# Antibody Fv variants against a helical surface of Caenorhabditis briggsae CBG26759

The site on protein CBG26759 from Caenorhabditis briggsae posed a problem of mixed chemistry. Its helices presented large aromatic side chains among acidic and basic ones, with polar loops alongside. An antibody therefore had to cover hydrophobic surface without burying charged groups unpaired. All structures and effects described here were computed, and each verdict came from a model of the complex, with no experimental measurement.

Target sequence: MRPWFLLLLFIVAFSIANAQNEEYRKMTMWIIERQLFWLKVAIKENNYPQIVRLFNFKGAENVTGVIEEYKNVEFHVKTLEFRSTIRKNLIEGYLNTVNLLTKERRQYAVFLQRSAKSTTDWQIWMRLMSGPLDRTTPSPKI

Starting Fv: VH: EVQLVESGGGLVQPGGSLRLSCAASGFTISKYAIHWVRQAPGKGLEWVAAISVAFGSTYYADSVKGRFTISADTSKNTAYLQMNSLRAEDTAVYYCSREDPHGHFAVWGQGTLVTVSS VL: DIQMTQSPSSLSASVGDRVTITCRASQDIYKSLAWYQQKPGKAPKLLIYSASTLQSGVPSRFSGSRSGTDFTLTISSLQPEDFATYYCQQSSYYPPTFGQGTKVEIK

Modelled complex:
């Protein structure tokens, strides 16, 4: 068997795997976009019950804290990196933000958990990363 | 008084092009995802495309990728479906719909018929 | 893609009958399933969302249930206006997908 034939088989298999990964990424990106969209609507409208339904509070339900943290924040969804294939009921990733008033850039670890409480079937929780904040995109993968 | 109204359907030859419009009233499309769903005569519902205007994301069924383009004009509160390289199997009534938080569709337009025939 | 398999493809029933339509998802979609009713020449109408939640204005004879990846639409006492085609649809993952439909006809 010629070596170029084995290389051709590998290239075809790699292309198939990449197409499947891209489709799965789009599948989970849709979930995250939907969640962030409805969270921003709820924050803009001061809809406390909806924020409770959409946000996974790890302790006391500090709704005013969620509003203050994110009301002036733009989520950079297209630069989001996430681990969409690890668990059926959990999506993990990193999300970049810009505060529209201060221009401060931040990065959060993002967690989406399936929840019967939610209008989207998911609750989102975000944890501020302790690393340096800058303007460079932290998501080198496409 | 939330409404969606489709227009732009008609008769077209295979390989031709058509642009469908989905005019929204009673809400702002920039705050929602807008979907196109089609139904061939005597057949079931088939999802076609979606746009999330807020994030600039577009999504397509495999059967239309590369041929159809979904877009929106927020100044006209209207979504569009540009359909190129039309085939006989694209013959259908085309509905636009608005996505709810649970990802289902409570709001539909009346549909517009697209017939692709030689 | 998540495939939604409806059963049966069609059924005949009389007014007053209890009607049950089943939809199976090819993988876990949680409770993210809707049921639509469609009459000829009309757009689909949302009946049930999130597997079991009745849409506003829908008669209480309609109900939905979930067991794992199996979903059921039940009409407790069929009325003349219920002769239509019914579709399930999942919205848990891209792309949203529909079942092939179940036509409910007069016996």
């Amino acid at each position: 068997m010629r070596p170029w034939f084995l290389l051709l088989l590998f290239i075809v298999a790699f292309s198939i795997a990449n197409a499947q990964n891209e489709e799965y990424r789009k599948m989970t990106m849709w979930i995250i976009e939907r969640q962030l969209f409805w969270l921003k609507v709820a924050i803009k409208e001061n809809n406390y019950p909806q924020i409770v339904r959409l946000f996974n509070f790890k302790g006391a339900e500090n709704v005013t804290g969620v509003i203050e943290e994110y009301k002036n924040v733009e989520f950079h969804v297209k630069t989001l990196e996430f681990r969409s294939t690890i668990r059926k009921n959990l999506i993990e990733g990193y999300l970049n933000t810009v505060n529209l008033l201060t221009k401060e850039r931040r990065q959060y670890a993002v967690f989406l958990q399936r929840s019967a409480k939610s209008t989207t079937d998911w609750q989102i929780w975000m944890r501020l990363m302790s690393g340096p904040l800058d303007r460079t995109t932290p998501s080198p993968k496409i | 008084e939330v409404q969606l109204v489709e227009s732009g359907g008609g008769l077209v030859q295979p390989g031709g092009s058509l642009r469908l419009s989905c005019a929204a009233s009673g809400f702002t499309i920039s705050k929602y995802a807008i979907h196109w769903v089609r139904q061939a005569p005597g057949k079931g519902l088939e999802w076609v495309a979606a746009i999330s205007v807020a994030f600039g994301s577009t999504y397509y069924a495999d059967s239309v990728k590369g041929r159809f383009t979904i877009s929106a004009d927020t100044s006209k509160n209207t979504a569009y479906l540009q359909m190129n390289s039309l085939r006989a199997e694209d013959t259908a009534v085309y509905y636009c719909s608005r996505e709810d938080p649970h990802g289902h569709f409570a709001v539909w337009g009346q549909g517009t018929l697209v017939t692709v025939s030689s | 893609d998540i495939q939604m398999t409806q059963s049966p493809s069609s059924l005949s029933a009389s007014v007053g009958d209890r009607v049950t339509i089943t939809c199976r998802a090819s993988q876990d979609i949680y409770k993210s399933l809707a049921w639509y009713q469609q009459k000829p020449g009309k757009a689909p109408k949302l009946l049930i969302y999130s597997a079991s939640t009745l849409q506003s204005g829908v008669p209480s004879r309609f109900s939905g249930s979930r067991s794992g990846t199996d979903f059921t639409l039940t009409i407790s006492s069929l009325q003349p206006e219920d002769f239509a085609t019914y579709y399930c649809q999942q919205s848990s993952y891209y792309p949203p997908t529909f079942g092939q439909g179940t036509k409910v006809e007069i016996k």

Residues were numbered sequentially along each chain, not by an antibody convention. Each variant was built on, and compared with, the best design so far, called the incumbent.

## 1. Heavy-chain G56W

Heavy-chain Gly56, in CDR-H2, only grazed target Lys78. Replacing it with tryptophan was predicted to weaken binding, and the starting design remained the incumbent.

The indole made no more contact with Lys78 than glycine had, and heavy-chain Lys31 lost its contact with target Phe37. The loop may have needed glycine's backbone freedom, although the contacts did not establish this.

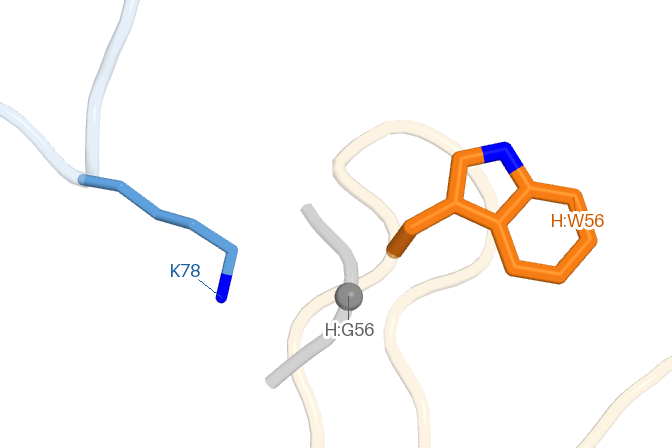
Heavy-chain G56W beside target Lys78, with the old side chain gray, the new one orange and target residues blue, as in all close-ups. These views use one predicted model apiece and draw its polar contacts as dashes; some don't hold up in repeat predictions, and the text doesn't count them.

## 2. Heavy-chain S30E, A54G and D100G

Heavy-chain Ser30 (CDR-H1) and Ala54 (CDR-H2) lay at the margin of target Phe37, while Asp100 (CDR-H3) brushed target Trp38. Together, the three mutations were predicted to be strongly deleterious and were discarded.

The complex could not be modelled reliably. Two added glycines might have loosened the loops, or glutamate might have been unfavorable near an aromatic ring, but no single cause could be identified.

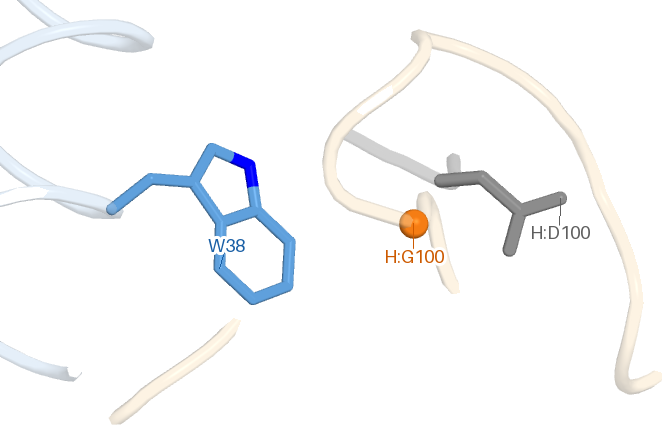
Heavy-chain D100G near target Trp38.

## 3. Heavy-chain P101I

In CDR-H3, heavy-chain Pro101 rested against target Trp38 and Thr119. The isoleucine variant was predicted to bind more tightly and became the incumbent.

Ile101 kept both contacts and also reached target Thr120. Neighboring heavy-chain His102 exchanged its backbone-to-backbone hydrogen bond with Thr119 for another bond to that residue's backbone, while heavy-chain Trp47 lost contact with target Trp30. The branched side chain probably filled the space between helix and loop better than the compact proline ring.

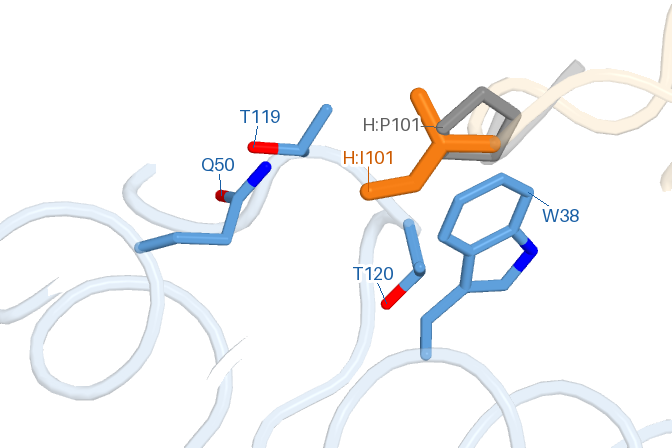
Heavy-chain P101I among target Trp38, Gln50, Thr119 and Thr120.

## 4. Heavy-chain I101P and light-chain S32Q

This variant restored proline where heavy-chain Ile101 met target Trp38, Thr119 and Thr120. It also lengthened light-chain Ser32, a CDR-L1 residue hydrogen-bonded to target Asp121. The pair was predicted to weaken binding severely and was not retained.

No dependable binding arrangement emerged. Because the variant amounted to the starting design plus S32Q, the reversion alone was unlikely to explain so large a loss. Glutamine was probably too long for a position where serine already reached the carboxylate.

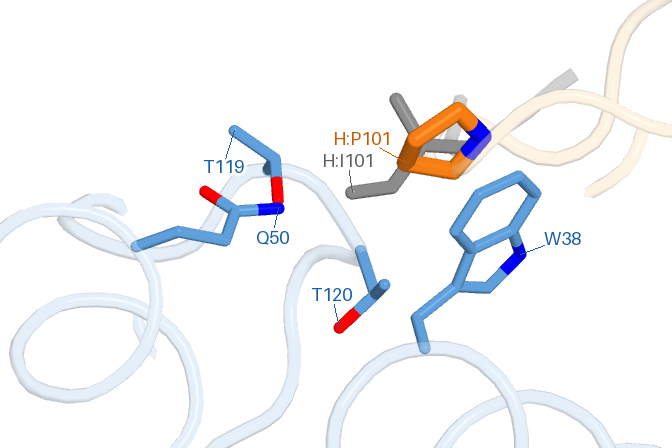
Heavy-chain I101P with target Trp38, Gln50, Thr119 and Thr120.

## 5. Heavy-chain S52I

Heavy-chain Ser52, in CDR-H2, made only marginal contact with target Glu33. Isoleucine was predicted to be beneficial here and was carried forward.

Ile52 lay against Glu33 and target Phe37, and heavy-chain Ile101 gained contact with target Leu54. Heavy-chain Lys31 left Phe37, and light-chain Tyr30 and Ser92 lost hydrogen bonds to the target. Covering the phenyl ring and the aliphatic stem of the glutamate apparently outweighed these losses.

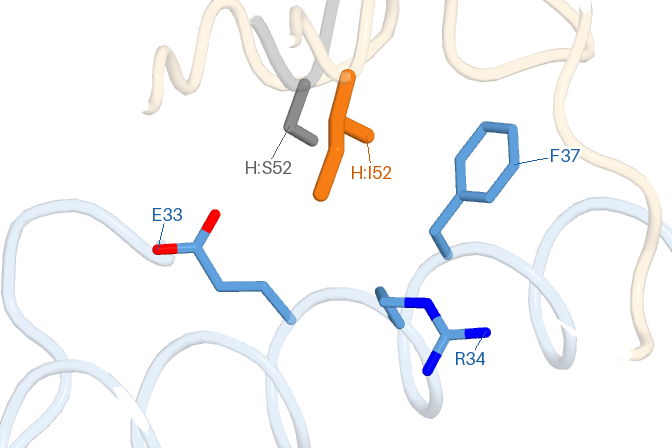
Heavy-chain S52I beside target Glu33, Arg34 and Phe37.

## 6. Heavy-chain K31R and H102G

Heavy-chain Lys31 (CDR-H1) formed a salt bridge with target Glu45, and heavy-chain His102 (CDR-H3) leaned on target Thr119. Changing both was predicted to strengthen binding, giving a new incumbent.

Arg31 preserved the salt bridge and added contact with target Lys44, despite their like charges. Gly102 only skimmed target Arg34, Thr119 and Thr120. The broader guanidinium group may have fitted the helix better, or removing the imidazole may have eased CDR-H3; the two effects were not separated.

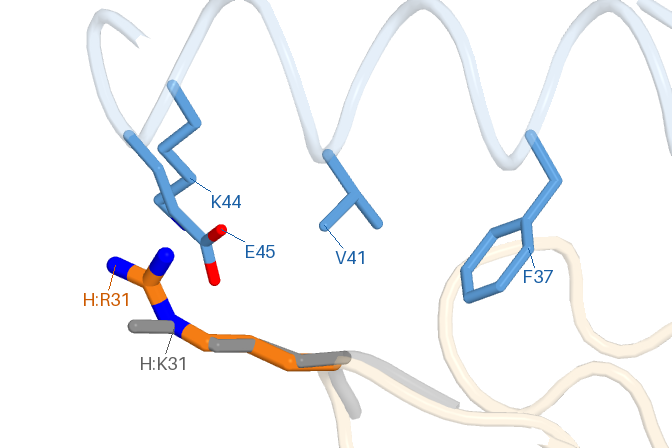
Heavy-chain K31R with target Phe37, Val41, Lys44 and Glu45.

## 7. Heavy-chain Y59H and E99R, light-chain Y30R

Heavy-chain Tyr59 (CDR-H2) contacted target Trp30 and hydrogen-bonded to target Glu33, while heavy-chain Glu99 (CDR-H3) formed a salt bridge with target Arg34. Light-chain Tyr30 (CDR-L1) touched target Ala116 and Asp121 and hydrogen-bonded to the Ala116 backbone. The triple mutant was predicted to bind far more weakly, so the incumbent stood.

Its position on the target was too uncertain to assign contacts. E99R was a plausible cause, since it would set a positive charge against Arg34, but both tyrosines had been removed as well.

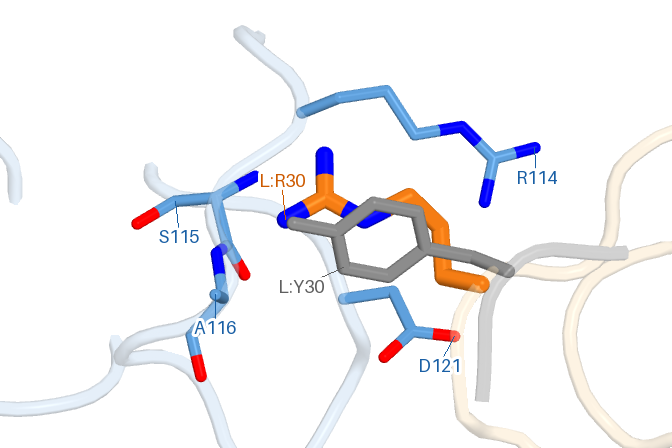
Light-chain Y30R, laid onto the earlier design's pose, with target Arg114, Ser115, Ala116 and Asp121.

## 8. Heavy-chain I52H and light-chain Y93P

Heavy-chain Ile52 covered target Glu33 and Phe37. Light-chain Tyr93, in CDR-L3, lay against target Met27 and Ile31 and hydrogen-bonded to target Arg114. The two replacements were predicted to be highly deleterious in combination, and neither was kept.

His52 contacted target Trp30 and Glu33 and hydrogen-bonded to the latter, but left Phe37. Pro93 retained only Met27, and light-chain Lys31 lost a salt bridge with target Asp121. The new hydrogen bond seemingly could not offset lost packing on both chains, and proline may also have distorted CDR-L3.

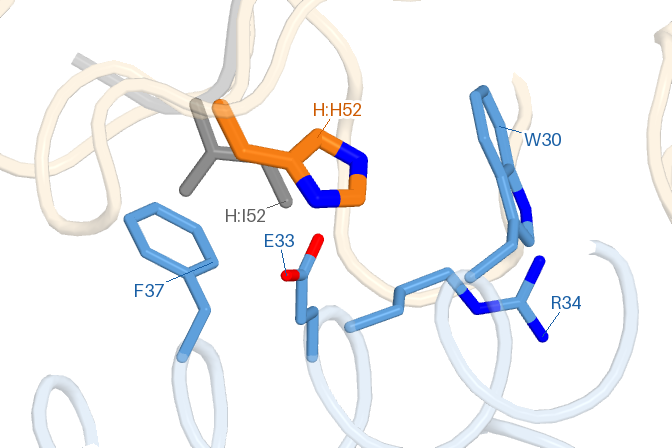
Heavy-chain I52H among target Trp30, Glu33, Arg34 and Phe37.

## 9. Light-chain D28E and Y30W

In the incumbent, light-chain Asp28 had no consistent target partner. Light-chain Tyr30 contacted target Ala116 and Asp121, with a hydrogen bond to the Ala116 backbone. These CDR-L1 mutations were predicted to be neutral together and were not adopted.

Glu28 likewise found no lasting partner. The new tryptophan gave up Ala116 and lay against target Arg114 and Asp121, suggesting an even exchange of a hydrogen bond for broader aromatic contact.

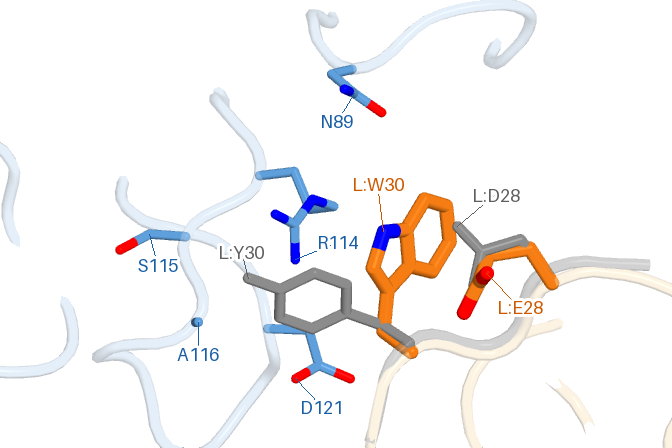
Light-chain Y30W and D28E with target Asn89, Arg114, Ser115, Ala116 and Asp121.

## 10. Light-chain Y93V and Y94A

Light-chain Tyr93 engaged target Met27, Ile31 and Arg114, and adjacent Tyr94 lay against target Lys26 and Trp30. With both CDR-L3 rings removed, the Fv was predicted to bind more weakly, and the incumbent was retained.

Val93 reached only Met27 and Ala94 only Trp30. The smaller side chains presumably left part of the helix uncovered, and valine could not hydrogen-bond to Arg114. The share due to each mutation remained unknown.

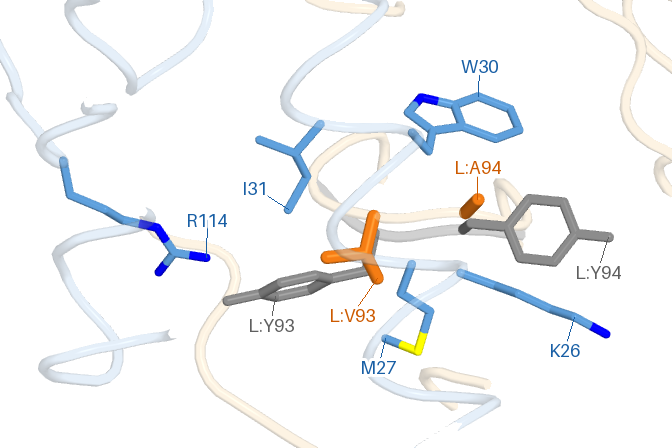
Light-chain Y93V and Y94A facing target Lys26, Met27, Trp30, Ile31 and Arg114.

## 11. Heavy-chain G103L

Heavy-chain Gly103, in CDR-H3, sat just within reach of target Arg34. Leucine left predicted binding essentially unchanged and was not taken up.

Leu103 contacted Arg34 and target Thr120. Heavy-chain Tyr59 gained hydrogen bonds to the backbone of target Met29 and Trp30, and light-chain Ser91 also bonded to Trp30. The added contacts did not explain the lack of benefit.

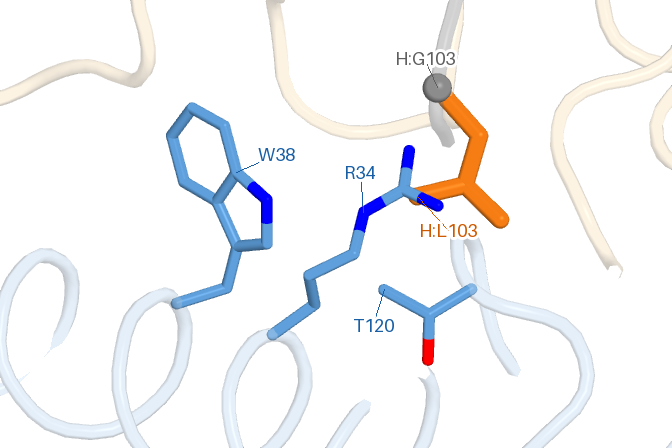
Heavy-chain G103L near target Arg34, Trp38 and Thr120.

## 12. Heavy-chain S30T, A33I and G103L

Heavy-chain Ser30 and Ala33, both in CDR-H1, touched target Phe37 only lightly, as Gly103 did target Arg34. This combination was predicted to strengthen binding, and all three mutations entered the incumbent.

Ile33 nestled against target Arg34, Phe37 and Trp38, whereas Thr30 stayed peripheral and Leu103 met target Thr120. Heavy-chain Tyr59 again gained its bonds to the target backbone, and light-chain Asp28 formed a salt bridge with target Arg114. Since G103L alone had been neutral, filling space beside the aromatic rings with Ile33 was a plausible explanation, although A33I was never tested alone.

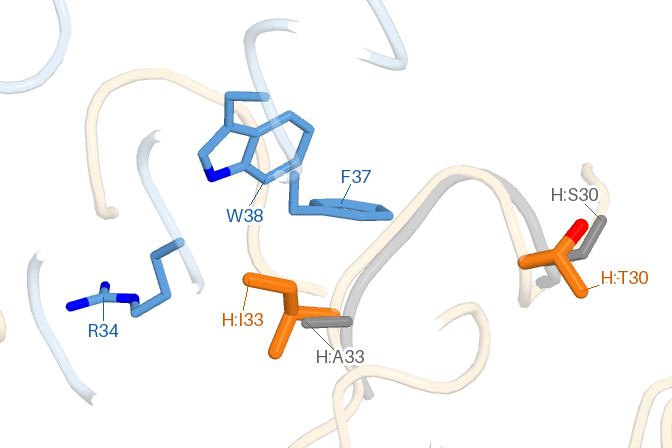
Heavy-chain A33I and S30T with target Arg34, Phe37 and Trp38.

## 13. Heavy-chain I52L and light-chain Y30H

Heavy-chain Ile52 adjoined target Glu33 and Phe37. Light-chain Tyr30 spanned target Arg114, Ser115, Ala116 and Asp121, hydrogen-bonding to the Ala116 backbone. The predicted effect of the two mutations was neutral, leaving the incumbent in place.

Leu52 kept isoleucine's partners and added target Arg34. His30 hydrogen-bonded to Arg114 and still touched Asp121, but light-chain Asp28 lost its salt bridge, and heavy-chain Ala54 and Phe55 lost some packing. Keeping an aliphatic residue at one position and a ring at the other probably allowed gains and losses to balance.

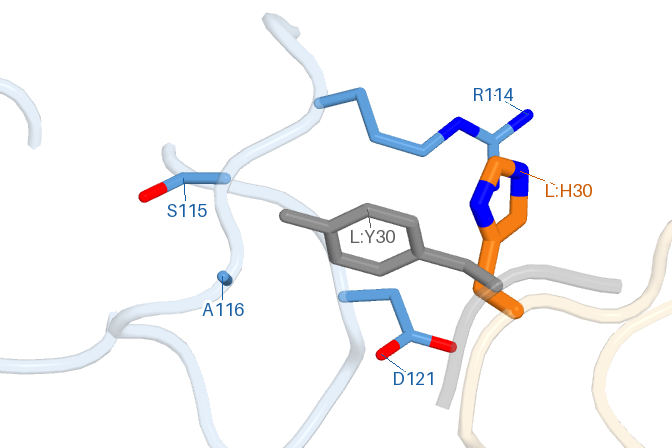
Light-chain Y30H beside target Arg114, Ser115, Ala116 and Asp121.

## 14. Heavy-chain I33Y

Heavy-chain Ile33 lay among target Arg34, Phe37 and Trp38. Tyrosine was predicted to be deleterious, so isoleucine stayed.

Tyr33 hydrogen-bonded to the Arg34 backbone and kept contact with Arg34 and Phe37, but lost Trp38. Heavy-chain Ala50 parted from target Trp30, and heavy-chain Tyr59 from target Lys26 and its bond to Met29. The long, flat ring probably fitted poorly and shifted the neighboring contacts.

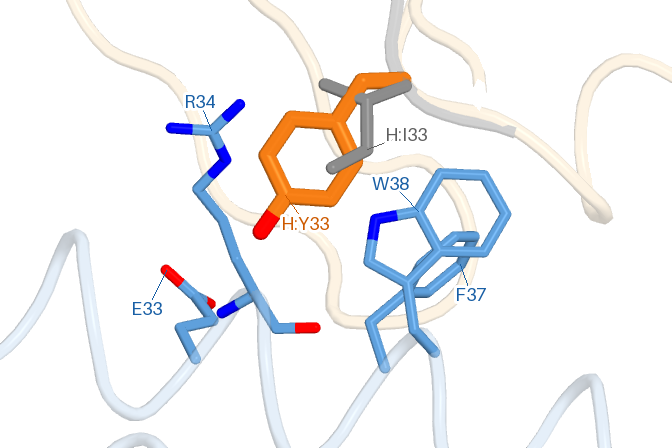
Heavy-chain I33Y with target Glu33, Arg34, Phe37 and Trp38.

## Final design

Variant 12 was the best overall, carrying heavy-chain S30T, K31R, A33I, S52I, P101I, H102G and G103L with an unaltered light chain. Its interface was modelled with confidence, and it was predicted to bind far more tightly than the starting Fv.

Final Fv: VH: EVQLVESGGGLVQPGGSLRLSCAASGFTITRYIIHWVRQAPGKGLEWVAAIIVAFGSTYYADSVKGRFTISADTSKNTAYLQMNSLRAEDTAVYYCSREDIGLHFAVWGQGTLVTVSS VL: DIQMTQSPSSLSASVGDRVTITCRASQDIYKSLAWYQQKPGKAPKLLIYSASTLQSGVPSRFSGSRSGTDFTLTISSLQPEDFATYYCQQSSYYPPTFGQGTKVEIK

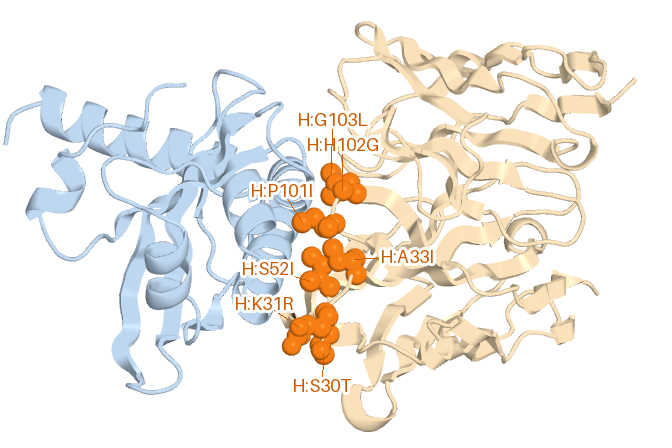
The final complex, with the target pale blue, the binder pale orange and side chains that differ from the start shown as orange spheres.

## What the predictions favored

The predictions favored branched aliphatic side chains around target Phe37 and Trp38: isoleucine at heavy-chain 33 and 101, and isoleucine or leucine at 52. Aromatic cover came from heavy-chain Phe55 over Phe37, heavy-chain Tyr59 and light-chain Tyr94 over target Trp30, and light-chain Tyr93 over target Ile31. Light-chain position 30 appeared to accept several kinds of ring.

The favored designs also gave the target's charges partners. Heavy-chain Glu99 paired with Arg34 and Arg31 with Glu45, while heavy-chain Ser57 and Tyr59 hydrogen-bonded to Glu33. Light-chain Lys31 and the short Ser32 met Asp121.

The models argued against tryptophan at heavy-chain 56, tyrosine at heavy-chain 33 and glutamine at light-chain 32. Less certainly, because other mutations accompanied them, they disfavored reversing the charge of heavy-chain Glu99, removing the CDR-L3 tyrosines and adding glycines at heavy-chain 54 and 100. Extra bulk or a new hydrogen bond did not by itself assure tighter predicted binding; the clearest gains came with side chains shaped to the spaces beside the target's aromatic rings.